# Fitting a nanobody to a universal stress protein

A small alanine sits in a loop beside a helix on our target, a nucleotide-binding universal stress UspA family protein from Umezawaea. The starting nanobody surrounds it with framework and CDR residues, while its CDR loops also reach across the helix.

Target sequence: MAEDDRRIVVGVDGTETAAAALRWAVRQSGYTGARLEAVLAWESPATYEWAPDLTDPADVEAAAREVLDKALADVAAPVTRSVVRGNAVRVLLDAARGAELLVLGSQGTDELKGSVGLHCLHHATCPVLVVRG

Starting nanobody: QVQLQESGGGLVQPGGSLRLSCAASGRTSNILFMSWFRQAPGKEREFVATANVRRDKIFYADSVQGRFTVSRDNAKNTVYLQMNSLKPEDTAVYYCAILGEDDDDDPRDYWGQGTQVTVSS

Every structure here is predicted, and every effect rests on a computed assessment of that interface, not on a measurement. Residues are numbered sequentially along each chain, not by an antibody scheme. Each design is made from, and compared with, the best so far, called the baseline.

## 1. L32Q and E101L

What do L32Q in CDR1 and E101L in CDR3 do? They give a far poorer predicted binder. In the baseline, both residues lie against target Arg27 and Tyr31, and Glu101 adds a salt bridge and a hydrogen bond. Leucine can form neither, a plausible cause, but the variant cannot be placed reliably.

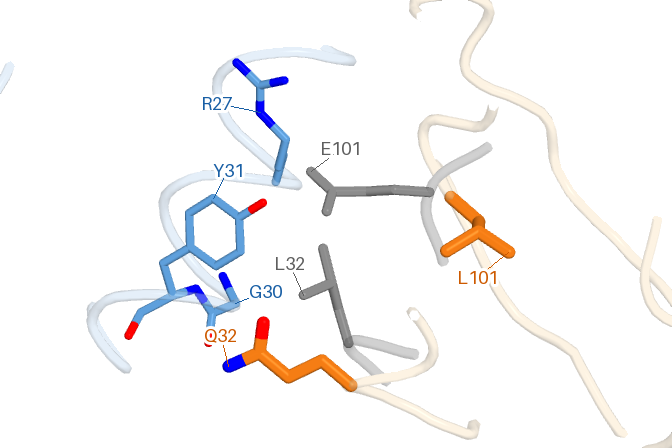
L32Q and E101L laid onto the earlier pose, with old side chains gray, new ones orange, and target Arg27, Gly30 and Tyr31 blue. Throughout, dashed lines are the polar contacts of just the one model drawn; some don't hold up in repeat predictions, and the text doesn't count them.

## 2. R55L and D103E

How about R55L in CDR2 with D103E in CDR3? This is a poorer predicted binder, with an uncertain pose. Binder Arg55 hydrogen-bonds to the backbone of target Tyr31 and Thr32, whereas Asp103 has no steady partner, so suspicion falls on losing the arginine.

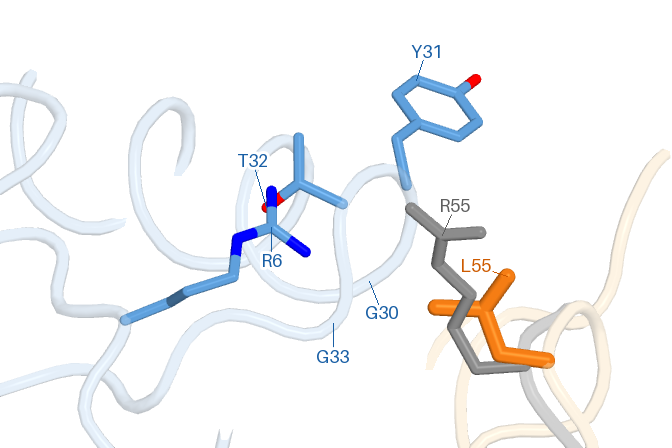
R55L near target Arg6, Tyr31 and Thr32.

## 3. R55D and F59W

What follows from R55D and F59W, both in CDR2? A much poorer predicted binder results. Aspartate cannot donate Arg55's hydrogen bonds, and tryptophan may crowd the spot where Phe59 meets target Arg35. Without a trustworthy pose, both ideas remain guesses.

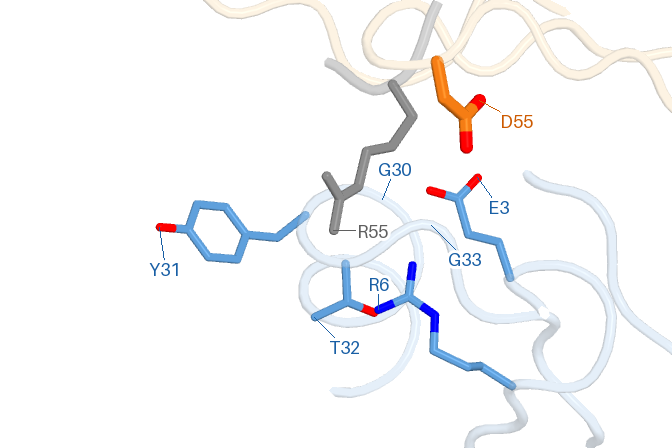
R55D near target Glu3, Arg6, Tyr31 and Thr32.

## 4. F33L and L99R

How does F33L in CDR1 fare alongside L99R in CDR3? The pair makes a far poorer predicted binder, whose placement is unresolved. Binder Phe33 covers target Gly30, Ala77 and Pro78, and Leu99 touches target Val26 and Ala76. Removing a ring and adding a charge probably suits this nonpolar patch badly.

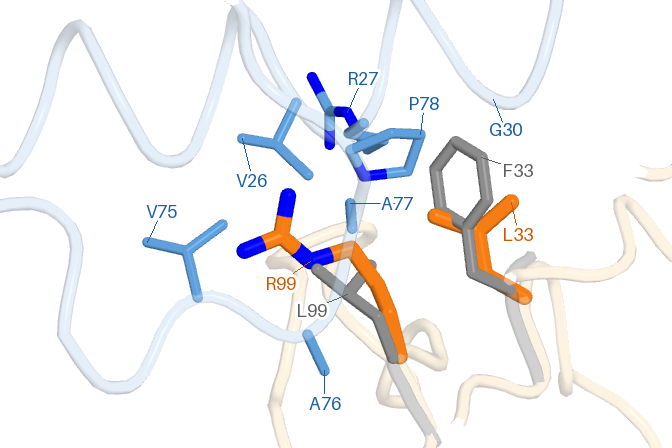
F33L and L99R laid onto the earlier pose, near target Val26, Gly30, Ala76 and Pro78.

## 5. L99A and D105G

What if CDR3 takes L99A and D105G? The design is a far better predicted binder and becomes the baseline. Ala99 still touches target Ala76 but releases Val26, and Gly105 keeps the backbone hydrogen bond to target Arg27. Binder Phe33 now reaches target Val26 and Ser29, and Leu32 reaches Gly30. Smaller side chains may let CDR1 settle against the helix, though neither mutation is tested alone.

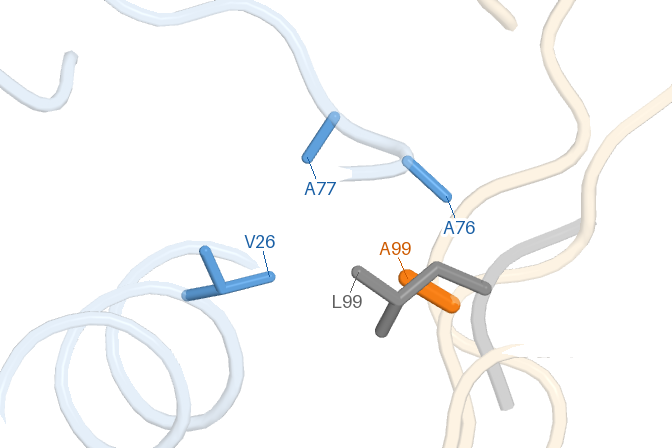
L99A beside target Val26, Ala76 and Ala77.

## 6. E101Y and P107L

Where do E101Y and P107L in CDR3 lead? They produce a much poorer predicted binder, with no dependable pose. Tyrosine lacks the charge that pairs Glu101 with target Arg27, and replacing Pro107 could disturb its fit against target Arg23, Trp24 and Arg27.

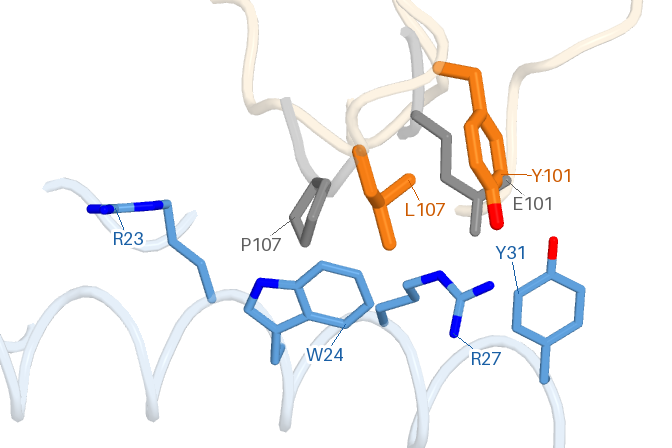
E101Y and P107L laid onto the earlier pose, near target Arg23, Trp24, Arg27 and Tyr31.

## 7. E101D and P107L

And E101D with P107L? This is a better predicted binder, and both mutations carry forward. Asp101 loses glutamate's packing but keeps the salt bridge to target Arg27 and the hydrogen bond to Tyr31. Leu107 lies against target Arg23, Val26 and Arg27. Only position 101 differs from design 6, suggesting that the acid matters, but the gain over the baseline could come from either mutation.

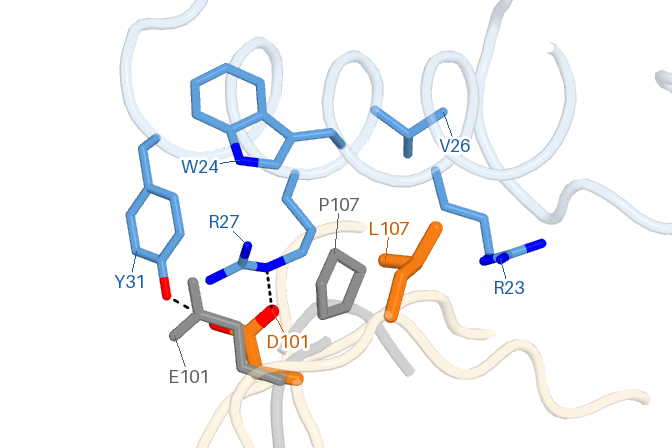
E101D and P107L with target Arg23, Val26, Arg27 and Tyr31.

## 8. G105Y

What does G105Y do in CDR3? It leaves the nanobody a poorer predicted binder. Tyrosine only grazes target Trp24, the backbone hydrogen bond to target Arg27 disappears, and binder Leu32 leaves target Gly30. Aspartate and glycine both allow that bond, so the bulky ring probably displaces the loop.

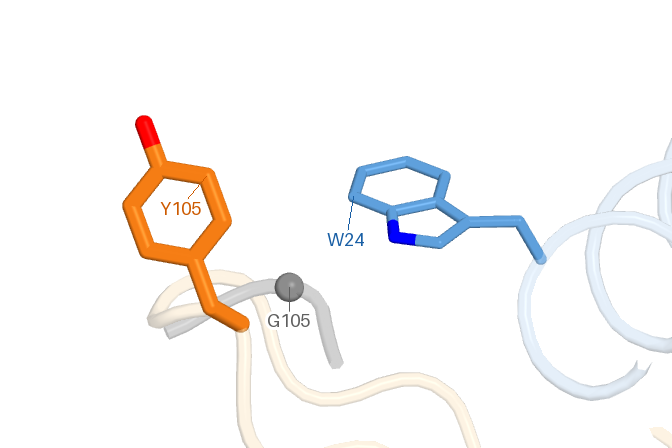
G105Y near target Trp24, with the old binder laid onto the new pose.

## 9. D103E

What about D103E alone? Predicted binding is about the same, and the baseline stays. Neither acid holds a steady contact, and binder Leu32 slips off target Gly30 at no evident cost. This points further toward R55L as the trouble in design 2.

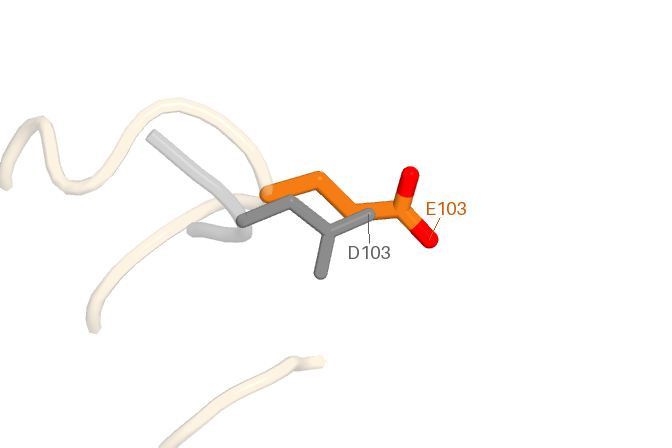
D103E, with no target residue close enough to draw.

## 10. D101W

How does CDR3 respond to D101W? The result is a far poorer predicted binder that cannot be confidently positioned. The carboxylate that engages target Arg27 and Tyr31 is gone. Together with the leucine and tyrosine variants, this suggests that hydrophobic bulk cannot replace the charge.

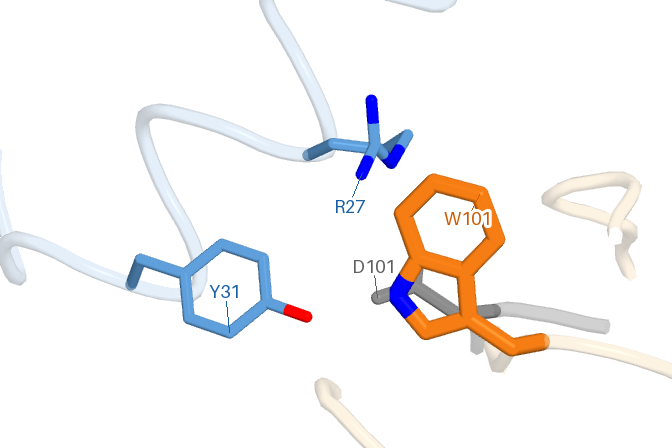
D101W laid onto the earlier pose, beside target Arg27 and Tyr31.

## 11. A99P

What comes of A99P in CDR3? It yields a much poorer predicted binder. Proline touches target Val26 as well as Ala76, but binder Asp101 and Gly105 lose their hydrogen bonds to target Tyr31 and Arg27, and Leu107 leaves Val26. Proline's constrained backbone probably reshapes the loop.

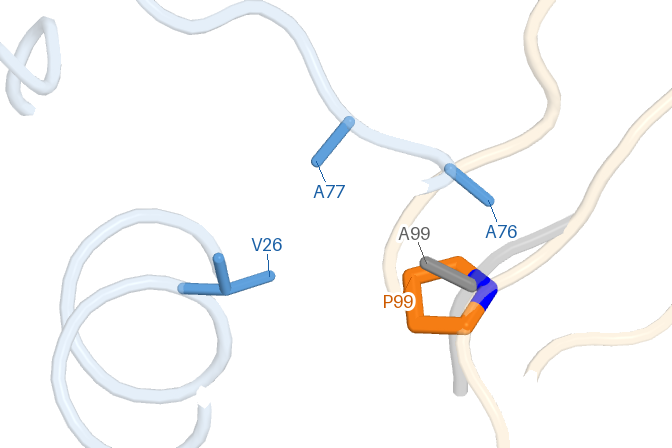
A99P beside target Val26, Ala76 and Ala77.

## 12. D109N

Does D109N, late in CDR3, change anything? Yes, this is a better predicted binder and the new baseline. Asn109 keeps the contacts with target Val75 and Ala76, and adds packing and a hydrogen bond to the backbone of target Asp74. The amide is a donor and should also avoid repelling that acid. Binder Asp106 gains a salt bridge to target Arg23 and Trp111 a hydrogen bond to Asp74, although binder Arg45 loses its bridge to Asp74 and Phe33 leaves target Val26.

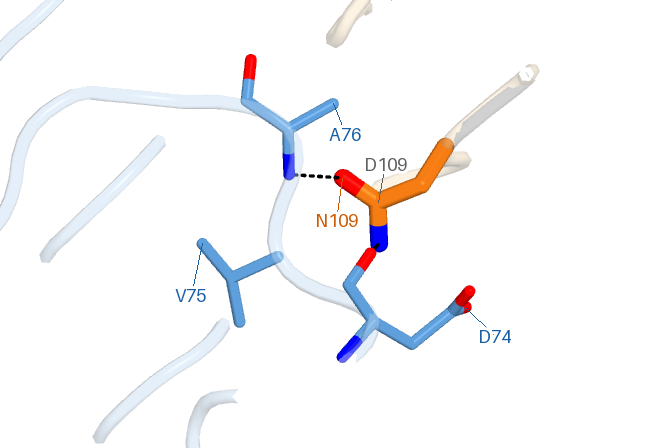
D109N with target Asp74, Val75 and Ala76.

## 13. F33Y

What is the effect of F33Y in CDR1? The design is about as good a predicted binder as the baseline and is not kept. Tyrosine preserves the ring's packing and adds hydrogen bonds to target Ser29 and Gly30. These may merely repay the cost of taking its hydroxyl out of water.

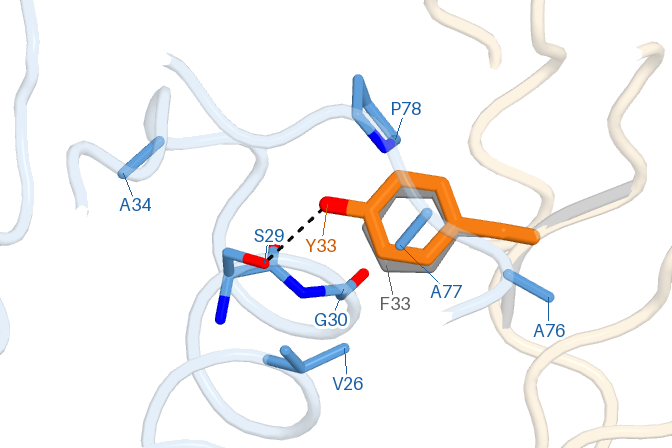
F33Y among target Ser29, Gly30, Ala77 and Pro78.

## 14. R55Y and N109L

How do R55Y in CDR2 and N109L in CDR3 fare? Together they make a far poorer predicted binder. Tyr55 still hydrogen-bonds to the target backbone but loses the salt bridge that Arg55 now makes with target Glu3. Leu109 touches only target Asp74 and gives up asparagine's hydrogen bonds. Either polar loss could be responsible.

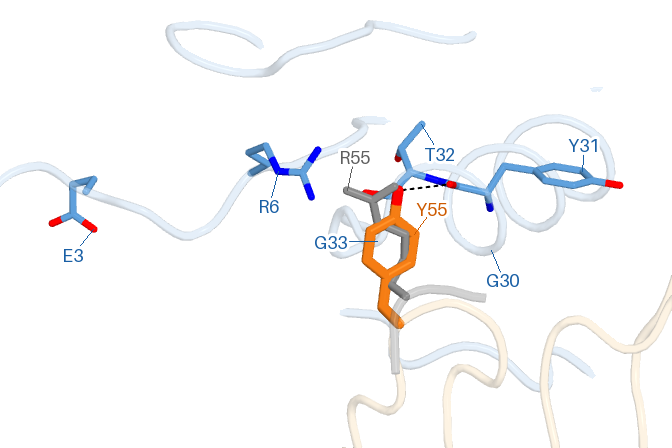
R55Y near target Glu3, Tyr31, Thr32 and Gly33.

## 15. A99I and D106Y

What happens with A99I and D106Y in CDR3? A much poorer predicted binder emerges. Ile99 touches only target Ala76, as alanine does, while Tyr106 trades the salt bridge with target Arg23 for a glancing contact with Arg27. The lost charge, crowding at position 99, or both may explain it.

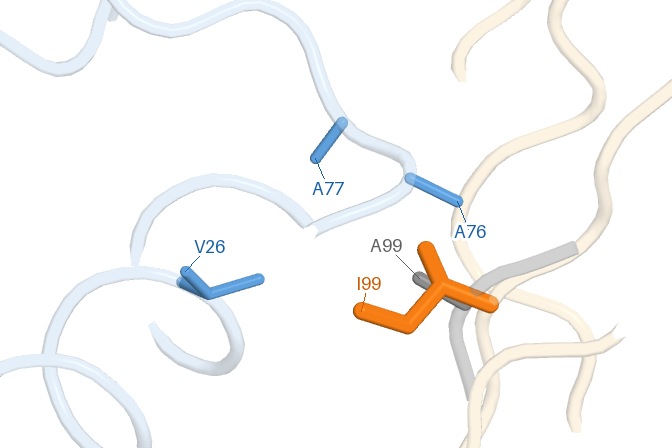
A99I beside target Val26, Ala76 and Ala77.

## 16. L32Q and R55Q

What do L32Q in CDR1 and R55Q in CDR2 bring? This is a far poorer predicted binder. Both glutamines hydrogen-bond to target Tyr31, but Gln32 loses contact with target Gly30 and Gln55 lacks the bridge to target Glu3. The new bonds apparently do not compensate.

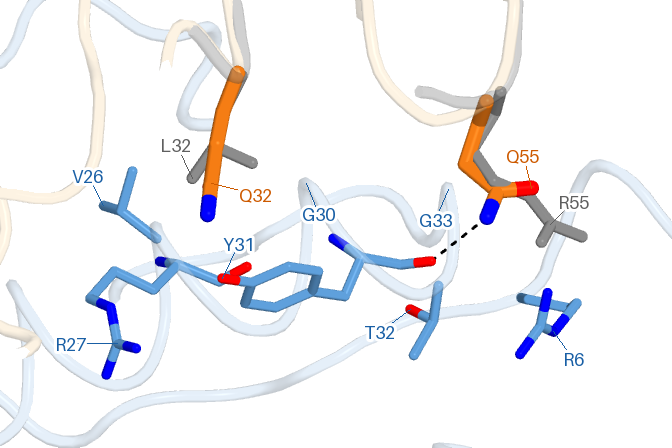
L32Q and R55Q near target Arg27, Gly30, Tyr31 and Thr32.

## 17. F33W and R55L

How does F33W in CDR1 combine with R55L in CDR2? The combination is a poorer predicted binder. Trp33 keeps the ring's contacts and adds target Ser29, whereas Leu55 only rests on target Thr32, without a salt bridge or hydrogen bond. R55L is the likelier cause, though it is not isolated.

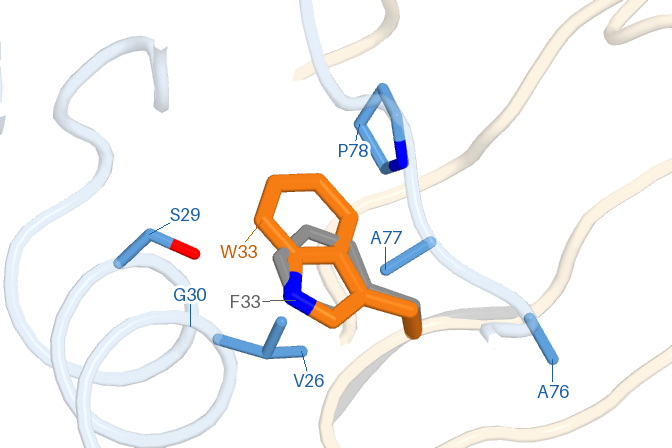
F33W among target Ser29, Gly30, Ala77 and Pro78.

## 18. R54K and L107T

What about R54K in CDR2 with L107T in CDR3? Predicted binding is essentially unchanged, so the baseline stands. Lys54 leans on target Tyr31 as arginine does. Thr107 still meets target Val26 and Arg27, and swaps packing against Arg23 for a hydrogen bond to its backbone.

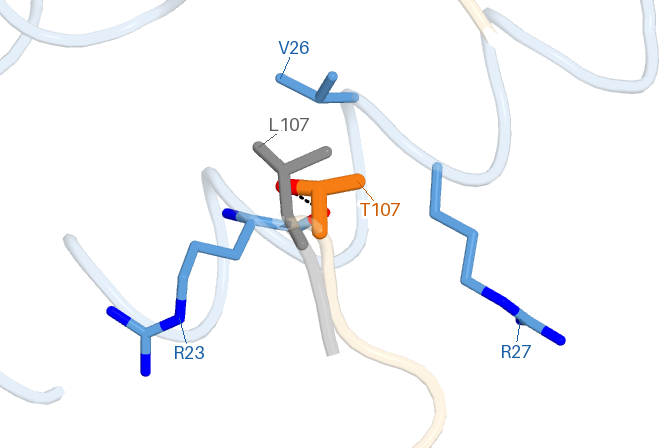
L107T with target Arg23, Val26 and Arg27.

## What does this target want from a binder?

Design 12 is the best overall, a far better predicted binder than the start, with a confidently modelled interface. It carries L99A, E101D, D105G, P107L and D109N.

Final nanobody: QVQLQESGGGLVQPGGSLRLSCAASGRTSNILFMSWFRQAPGKEREFVATANVRRDKIFYADSVQGRFTVSRDNAKNTVYLQMNSLKPEDTAVYYCAIAGDDDDGDLRNYWGQGTQVTVSS

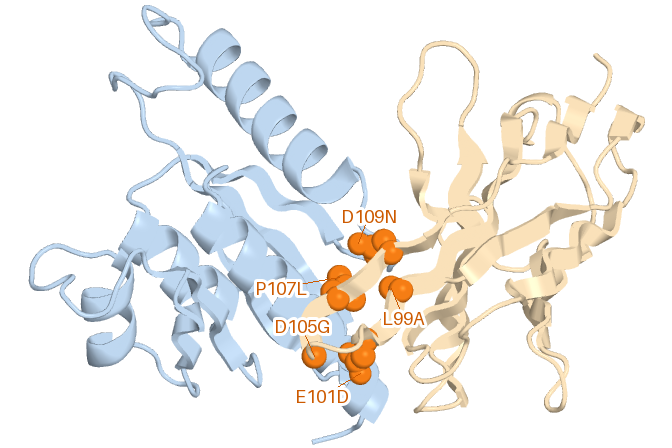
The final complex, with the target pale blue, the binder pale orange, and side chains that differ from the start as orange spheres.

Along the target's helix, the predictions favor an acid at binder position 101 for Arg27 and Tyr31, and probably another at 106 for Arg23. They suit leucine at 32, phenylalanine or tyrosine at 33, and leucine or threonine at 107. Arginine is favored at 55, near target Glu3 and Thr32, although it is only ever replaced alongside another mutation.

Around target Ala76, where binder Phe37 and Trp111 supply framework packing, the predictions favor a neutral hydrogen-bond donor at 109. They also favor alanine at 99 paired with glycine at 105.

They argue against proline at 99, and less certainly against large residues there. They also disfavor a bulky ring at 105 and hydrophobic replacements for the residues that make salt bridges.